User: The site on this transposase IS200-like domain-containing protein combines an exposed strand, nonpolar side chains and charged loops. How can a 68-residue minibinder satisfy all three?

Target: MGVTLRTNANIAFQCAYHVVWCPKYRRKVIGGRMERRLKEIIVEVIEEKGAWLIEMETMPDHVHLLVEVDPQYGVHKLVKAIKGRSSRLLREEFPWLRSRLPSLWTNSYFVATVGGAPLSVIKRYVETQKDR

Starting binder: EDYMDMSIEELEEQFEEFMEENPNITVFFFEDDDVDEEDLKMLLRLMLEVLEEIIRHQRREQEEEEEN

Co-folded model of the target and the binder:
Amino acid sequence: MGVTLRTNANIAFQCAYHVVWCPKYRRKVIGGRMERRLKEIIVEVIEEKGAWLIEMETMPDHVHLLVEVDPQYGVHKLVKAIKGRSSRLLREEFPWLRSRLPSLWTNSYFVATVGGAPLSVIKRYVETQKDR
Amino acid sequence: EDYMDMSIEELEEQFEEFMEENPNITVFFFEDDDVDEEDLKMLLRLMLEVLEEIIRHQRREQEEEEEN
Repeated sequence: MGVTLRTNANIAFQCAYHVVWCPKYRRKVIGGRMERRLKEIIVEVIEEKGAWLIEMETMPDHVHLLVEVDPQYGVHKLVKAIKGRSSRLLREEFPWLRSRLPSLWTNSYFVATVGGAPLSVIKRYVETQKDR
Repeated sequence: EDYMDMSIEELEEQFEEFMEENPNITVFFFEDDDVDEEDLKMLLRLMLEVLEEIIRHQRREQEEEEEN
């Protein structure tokens, strides 16, 4: 399975990526202290990889990120780093995840972009999701 | 939700219709290894839910601009 990054020719900015994934079986396991740790881990990985977190929303059964990523690194590598590290750390820190799920996350995720849309439009969408 | 009872084929048809109506959106679906069918269905449902919210928000802004 491959990754395709879209870039706008001759533009100094990149499209923001709306990244979405979920726990195995879309189980509602994200909450409380686990949710707080997940958010910390996501921020740590994003900063470590030199990406930019624009917006983050965690729901009981899925994660929404709006991120900008260096084209040389790639959004796929970032997401795999986030999912891999969070799965390892959270399963260690919250053992009930191991007893409830064979793995924390599904093996898949999706990325959406709105072709050339201003960043402010995408950011408002993510903020609106939090109000629901 | 309406997507809960759909088969993978029905969900893919809904996704294709959505993409035909919204050519300004690009979606990439990533998977590493063997795909659990139930996990795939759940992610497709989530994808459609999120895409619908994105489009609803976008249409509202366009309508507001036209009223000005």

Model: It begins by pairing a strand with the target's strand and laying its second helix across the neighboring surface. All structures and outcomes here come from computation, not measurement. Edits always name binder residues, and each variant is compared with the working design, the best so far.

User: Is D32E, D33G, H57E a stronger binder, a weaker one, or no change?

Model: A stronger binder, by prediction, and the new working design. Loop residue E32 keeps the salt bridge to target K80 and adds a hydrogen bond with target N107. G33 has no steady contact, and helical E57 now grazes target R124. Glutamate's longer reach may help, but no edit is isolated.

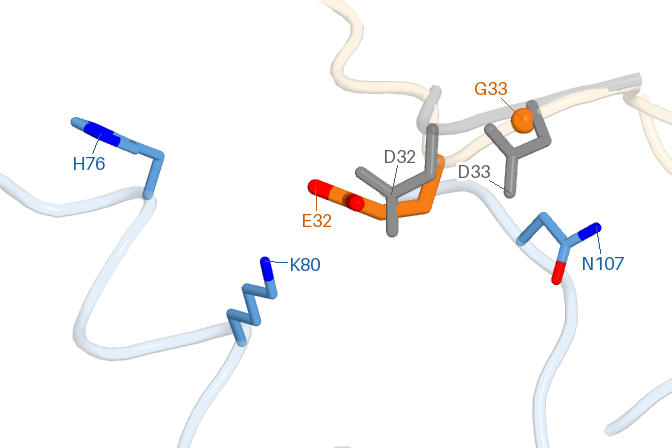
D32E and D33G near target H76, K80 and N107, with old side chains gray, new ones orange and target residues blue. Only one of the repeated predictions is pictured each time, with dashes for its possible hydrogen bonds; some don't hold up in repeat predictions, and the text doesn't count them.

User: Does E32S, E49R, E61F leave binding better or worse?

Model: Worse, as modelled. Salt bridges to target K80, R26 and R124 vanish, respectively. S32 adds a hydrogen bond to target N107's backbone, apparently too little to replace acids facing positive charges.

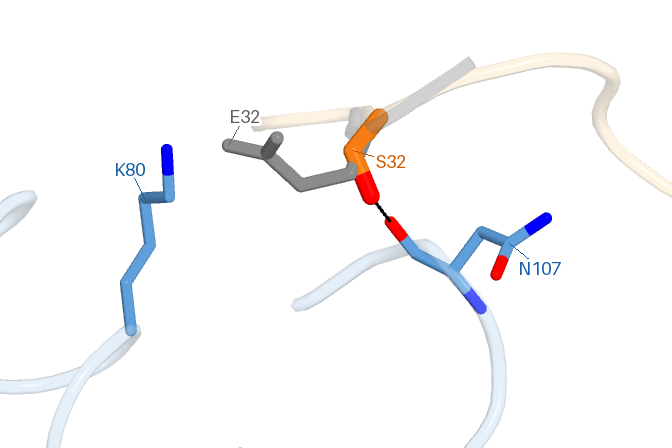
E32S near target K80 and N107.

User: What is the expected outcome of T26I, F30V, M47A?

Model: Likely comparable, so the working design stays. On the strand, I26 adds packing against target T113, while V30 keeps target Y109 but loses H76 and V111. Helical A47 still meets target F110, and binder E32 gains contacts, including a salt bridge to target K83. Gains and losses may cancel.

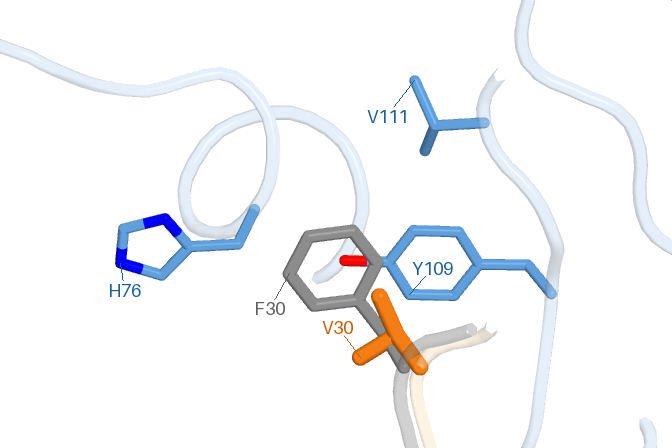
F30V near target H76, Y109 and V111.

User: Predict how F30L, E49N, E53S affects engagement.

Model: Weaker engagement is predicted. L30 no longer reaches target V111. On the helix, N49 loses the salt bridge to target R26, and S53 loses target Y125 and R132. Shorter, neutral side chains seem poor partners for these arginines.

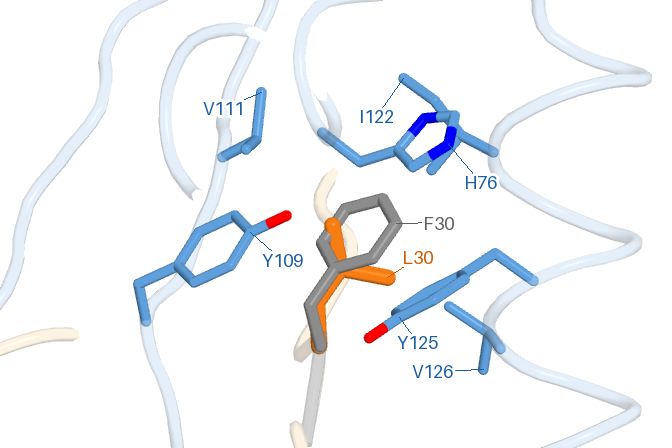
F30L near target H76, Y109 and V111, with the old binder overlaid on the new pose.

User: Sort N24Q, L46D: stronger, weaker or unchanged?

Model: Much weaker, by prediction. Loop residue Q24 keeps the backbone hydrogen bond to target G115. Helical L46 nestles against target V20, R26 and H62; aspartate trades that for a salt bridge to R26, while binder E49 loses its own. Putting charge in a partly nonpolar pocket is probably costly.

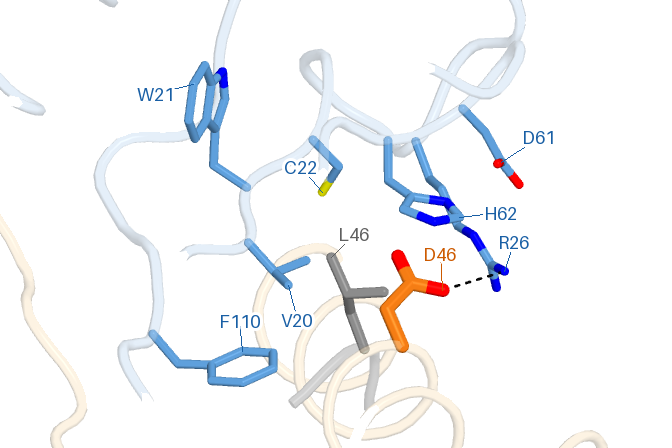
L46D among target V20, R26 and H62.

User: Is binding better or worse with L43F, L46Y?

Model: Far worse, as computed. Helical F43 adds target W21 and C22 to its contacts with S108, Y109 and F110. Y46 exchanges target V20 for C22 and hydrogen-bonds to target D61. The added contacts don't explain the drop, though the rings may be too bulky.

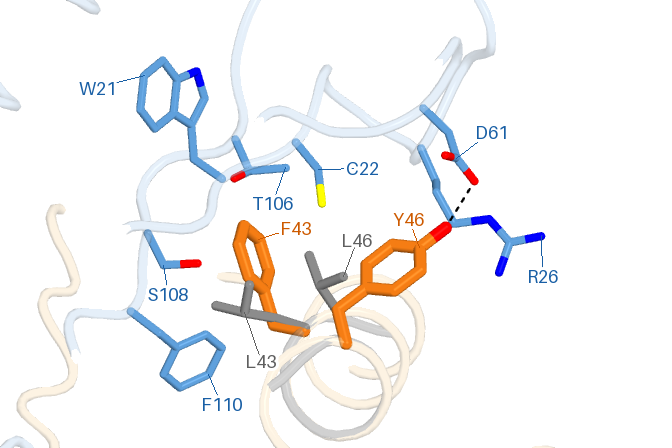
L43F and L46Y near target W21, C22, R26 and D61, with the old binder overlaid on the new pose.

User: What should I expect from L43K, E49S, E53D?

Model: Binding is expected to be severely impaired. No reliable pose emerges, so the new contacts are unknown. Plausibly, lysine is badly placed where leucine meets target Y109 and F110, and the shorter helix residues struggle to reach target R26, Y125 and R132.

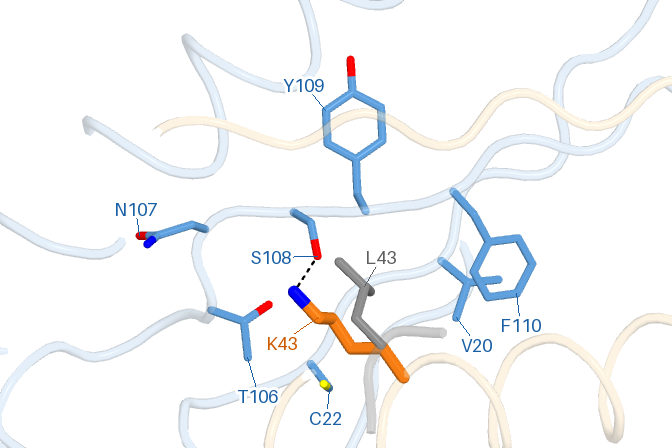
L43K with target S108, Y109 and F110.

User: What does Q58V do to engagement?

Model: It is predicted to strengthen it, and is carried forward. This helix position brushes target V114 and A117, and valine brushes V121 too. A nonpolar side chain probably suits that patch better than an amide. Elsewhere, binder N24 and E53 gain hydrogen bonds to target G115 and Y125, while binder I54 loses target H18.

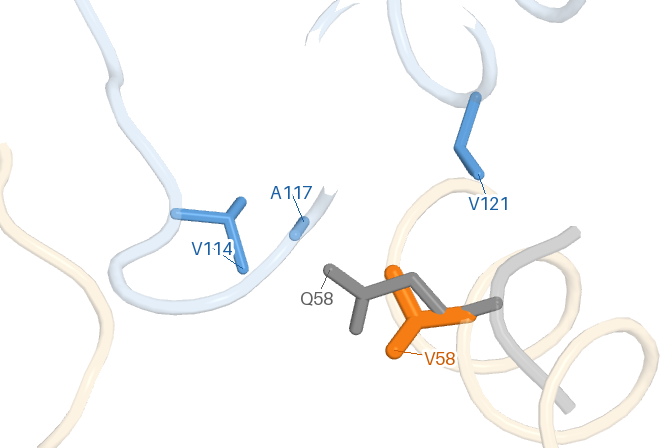
Q58V near target V114, A117 and V121.

User: Which bin takes F30I, E32D, L46Q: stronger, weaker or unchanged?

Model: Much weaker, by prediction. I30 loses target H76 and V111, and D32 loses the salt bridge to target K80. Q46 keeps leucine's neighbors and hydrogen-bonds to target R26 and H62, which may not repay stripping water from an amide. Any of these edits could contribute.

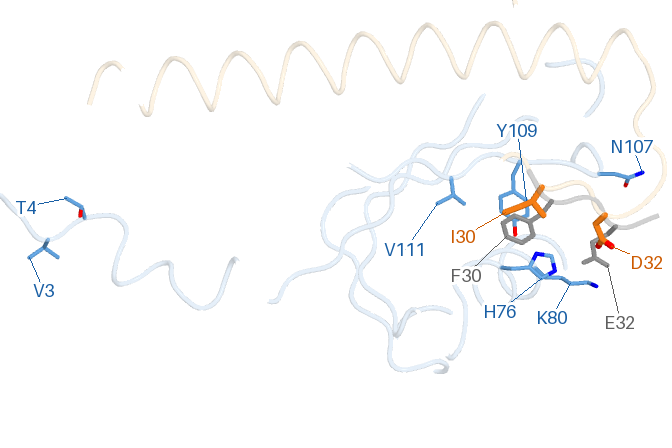
F30I and E32D near target H76, K80, N107, Y109 and V111.

User: Does F28W, L46I bind better or worse?

Model: Far worse, as modelled. W28 keeps its strand pairing, but its side chain leaves target R6 and I11 for P118 and I122. I46 exchanges target V20 for C22. Both remain nonpolar, which suggests that shape matters too.

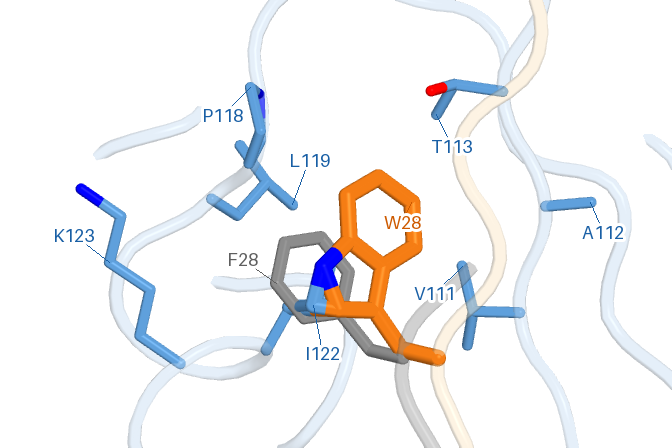
F28W near target V111, P118 and I122, with the old binder overlaid on the new pose.

User: Report the expected outcome of F28M, M42W, M47R.

Model: Improved binding is expected, and this becomes the working design. M28 lies against target V111 instead of R6 and I11. Helical W42 keeps target Y25 and R26, adding a hydrogen bond to Y25's backbone, while R47 still rests on target F110. Flexible methionine may fit the strand better, but the credit can't be divided.

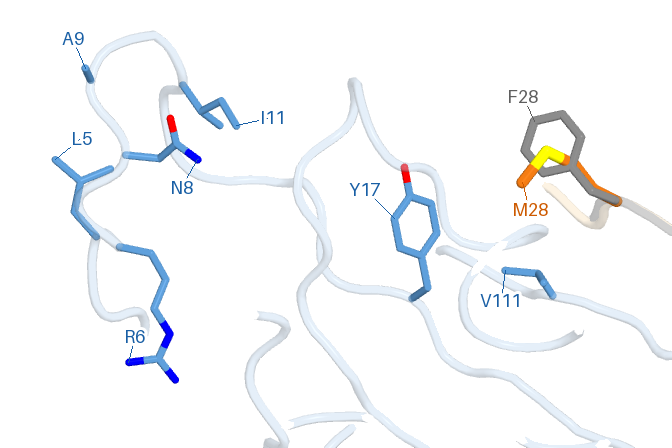
F28M near target R6, I11, Y17 and V111.

User: Predict the consequence of N24E, W42Q for engagement.

Model: Stronger engagement is predicted, and both edits are kept. E24 retains backbone pairing with target G115 but loses asparagine's extra hydrogen bond. Q42 leaves target Y25 and keeps R26. Those losses don't explain the gain, though binder R60 no longer sits near target R124, which may ease repulsion.

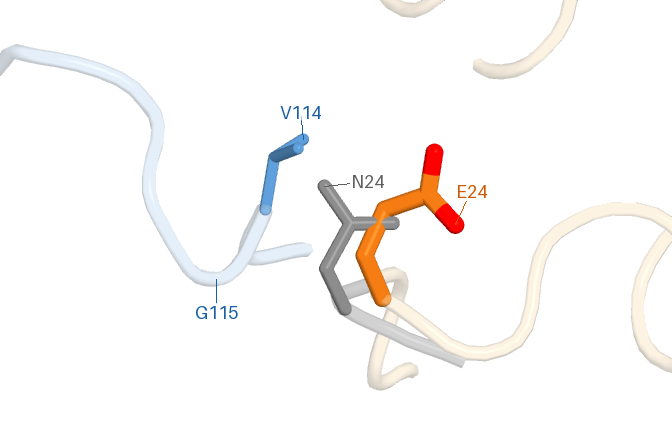
N24E beside target V114 and G115.

User: Is F15L, M28A, E53G stronger, weaker or unchanged?

Model: Much weaker, as computed. Position 15, in the first helix, has no steady target contact either way. A28 loses packing against target Y17 and V111, and G53 loses its hydrogen bond and most contact with target Y125. Binder L43 also leaves the target strand. Glycine may additionally loosen the helix.

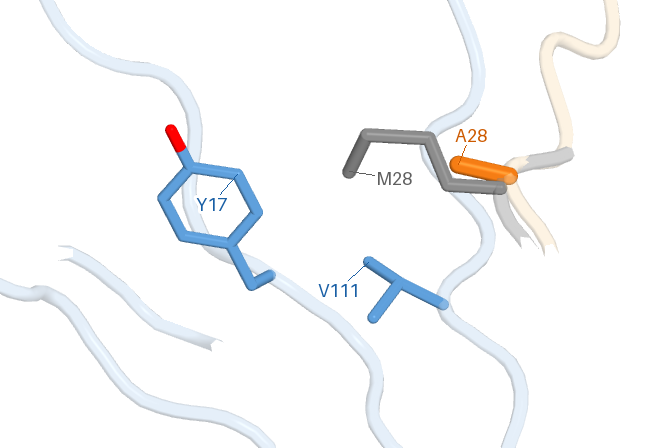
M28A near target Y17 and V111.

User: Tell me whether L46V, E53L, V58A binds better or worse.

Model: Far worse, by prediction. V46 exchanges target V20 for C22, L53 loses target Y125, and A58 loses target V114 and A117. Binder E57's salt bridge to target R132 also goes. The helix seems to lose support along its length.

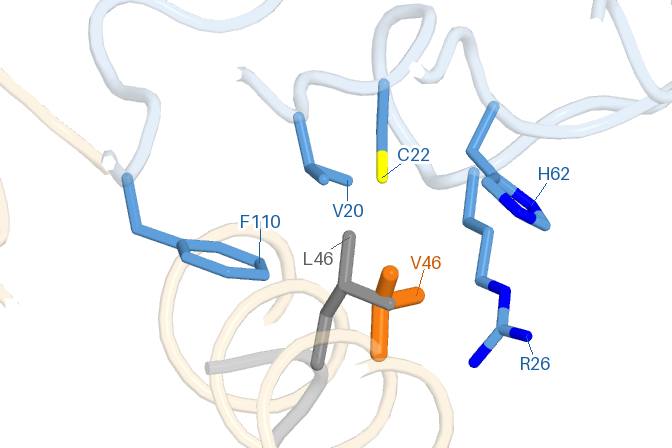
L46V among target V20, C22, R26 and H62.

User: How is T26L, E57Q expected to fare?

Model: Impaired binding is expected. L26 keeps the backbone hydrogen bond to target T113. Q57 gives up the salt bridge to target R132 for glancing contacts with V121, R124 and Y125, so the lost charge is the likelier cause.

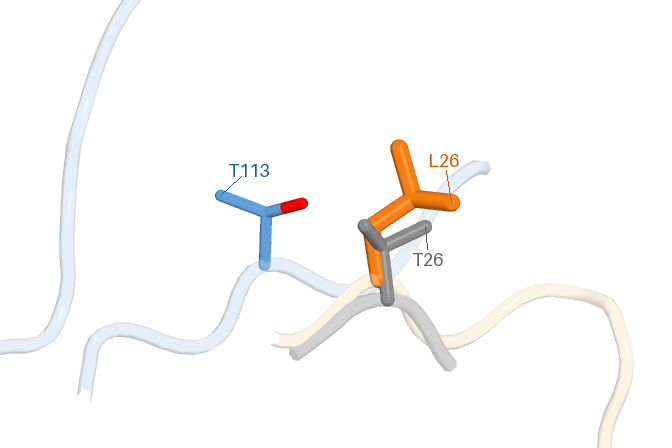
T26L beside target T113.

User: What happens to engagement with T26I, E53A?

Model: It is predicted to weaken. I26 preserves pairing with target T113. A53 still touches target Y125 but loses the hydrogen bond, and binder E57 switches from target R132 to R124. T26I also appears in the earlier comparable variant, which points tentatively to E53A.

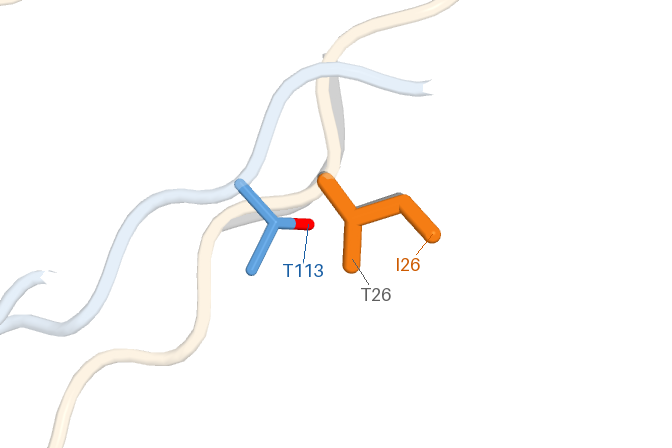
T26I beside target T113.

User: Which design is best overall?

Model: The working design carrying N24E, F28M, D32E, D33G, M42Q, M47R, H57E and Q58V. It is predicted to bind far better than the start, with a confidently modelled interface.

Final binder: EDYMDMSIEELEEQFEEFMEENPEITVMFFEEGDVDEEDLKQLLRLRLEVLEEIIREVRREQEEEEEN

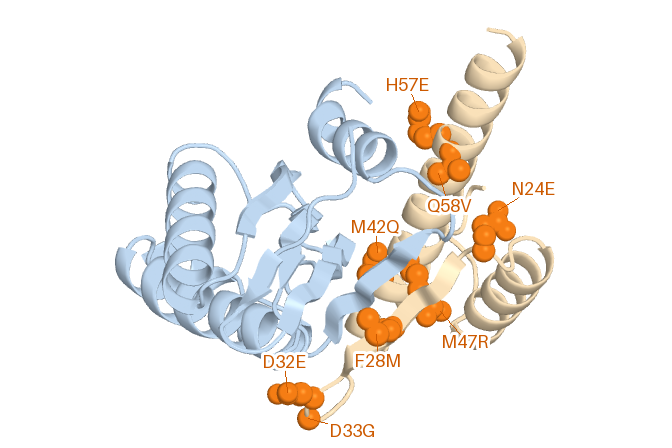
The final complex, with the target pale blue, the binder pale orange and side chains that differ from the start as orange spheres.

User: What does this target want from a binder?

Model: The predictions favor backbone pairing from binder positions 24 to 32 along target G115 to N107, with methionine at 28 and phenylalanine at 30 covering target Y17, H76, Y109 and V111.

On the helix, they favor leucine at 43 against target S108 to F110, leucine at 46 against target V20, R26 and H62, and valine at 58 beside target V114 and A117. Binder V50 and I54 complete this nonpolar face.

Around it, they favor acids: binder E32, D39, E49, E57 and E61 pair with target K80, K24, R26, R132 and R124, respectively, and binder E53 hydrogen-bonds to target Y125. Binder positions 42 and 47 appear more tolerant.

They disfavor removing those glutamates, placing charge or bulk at 43, and replacing L46. Every variant that changes either leucine is predicted to be far worse, although each also carries other edits.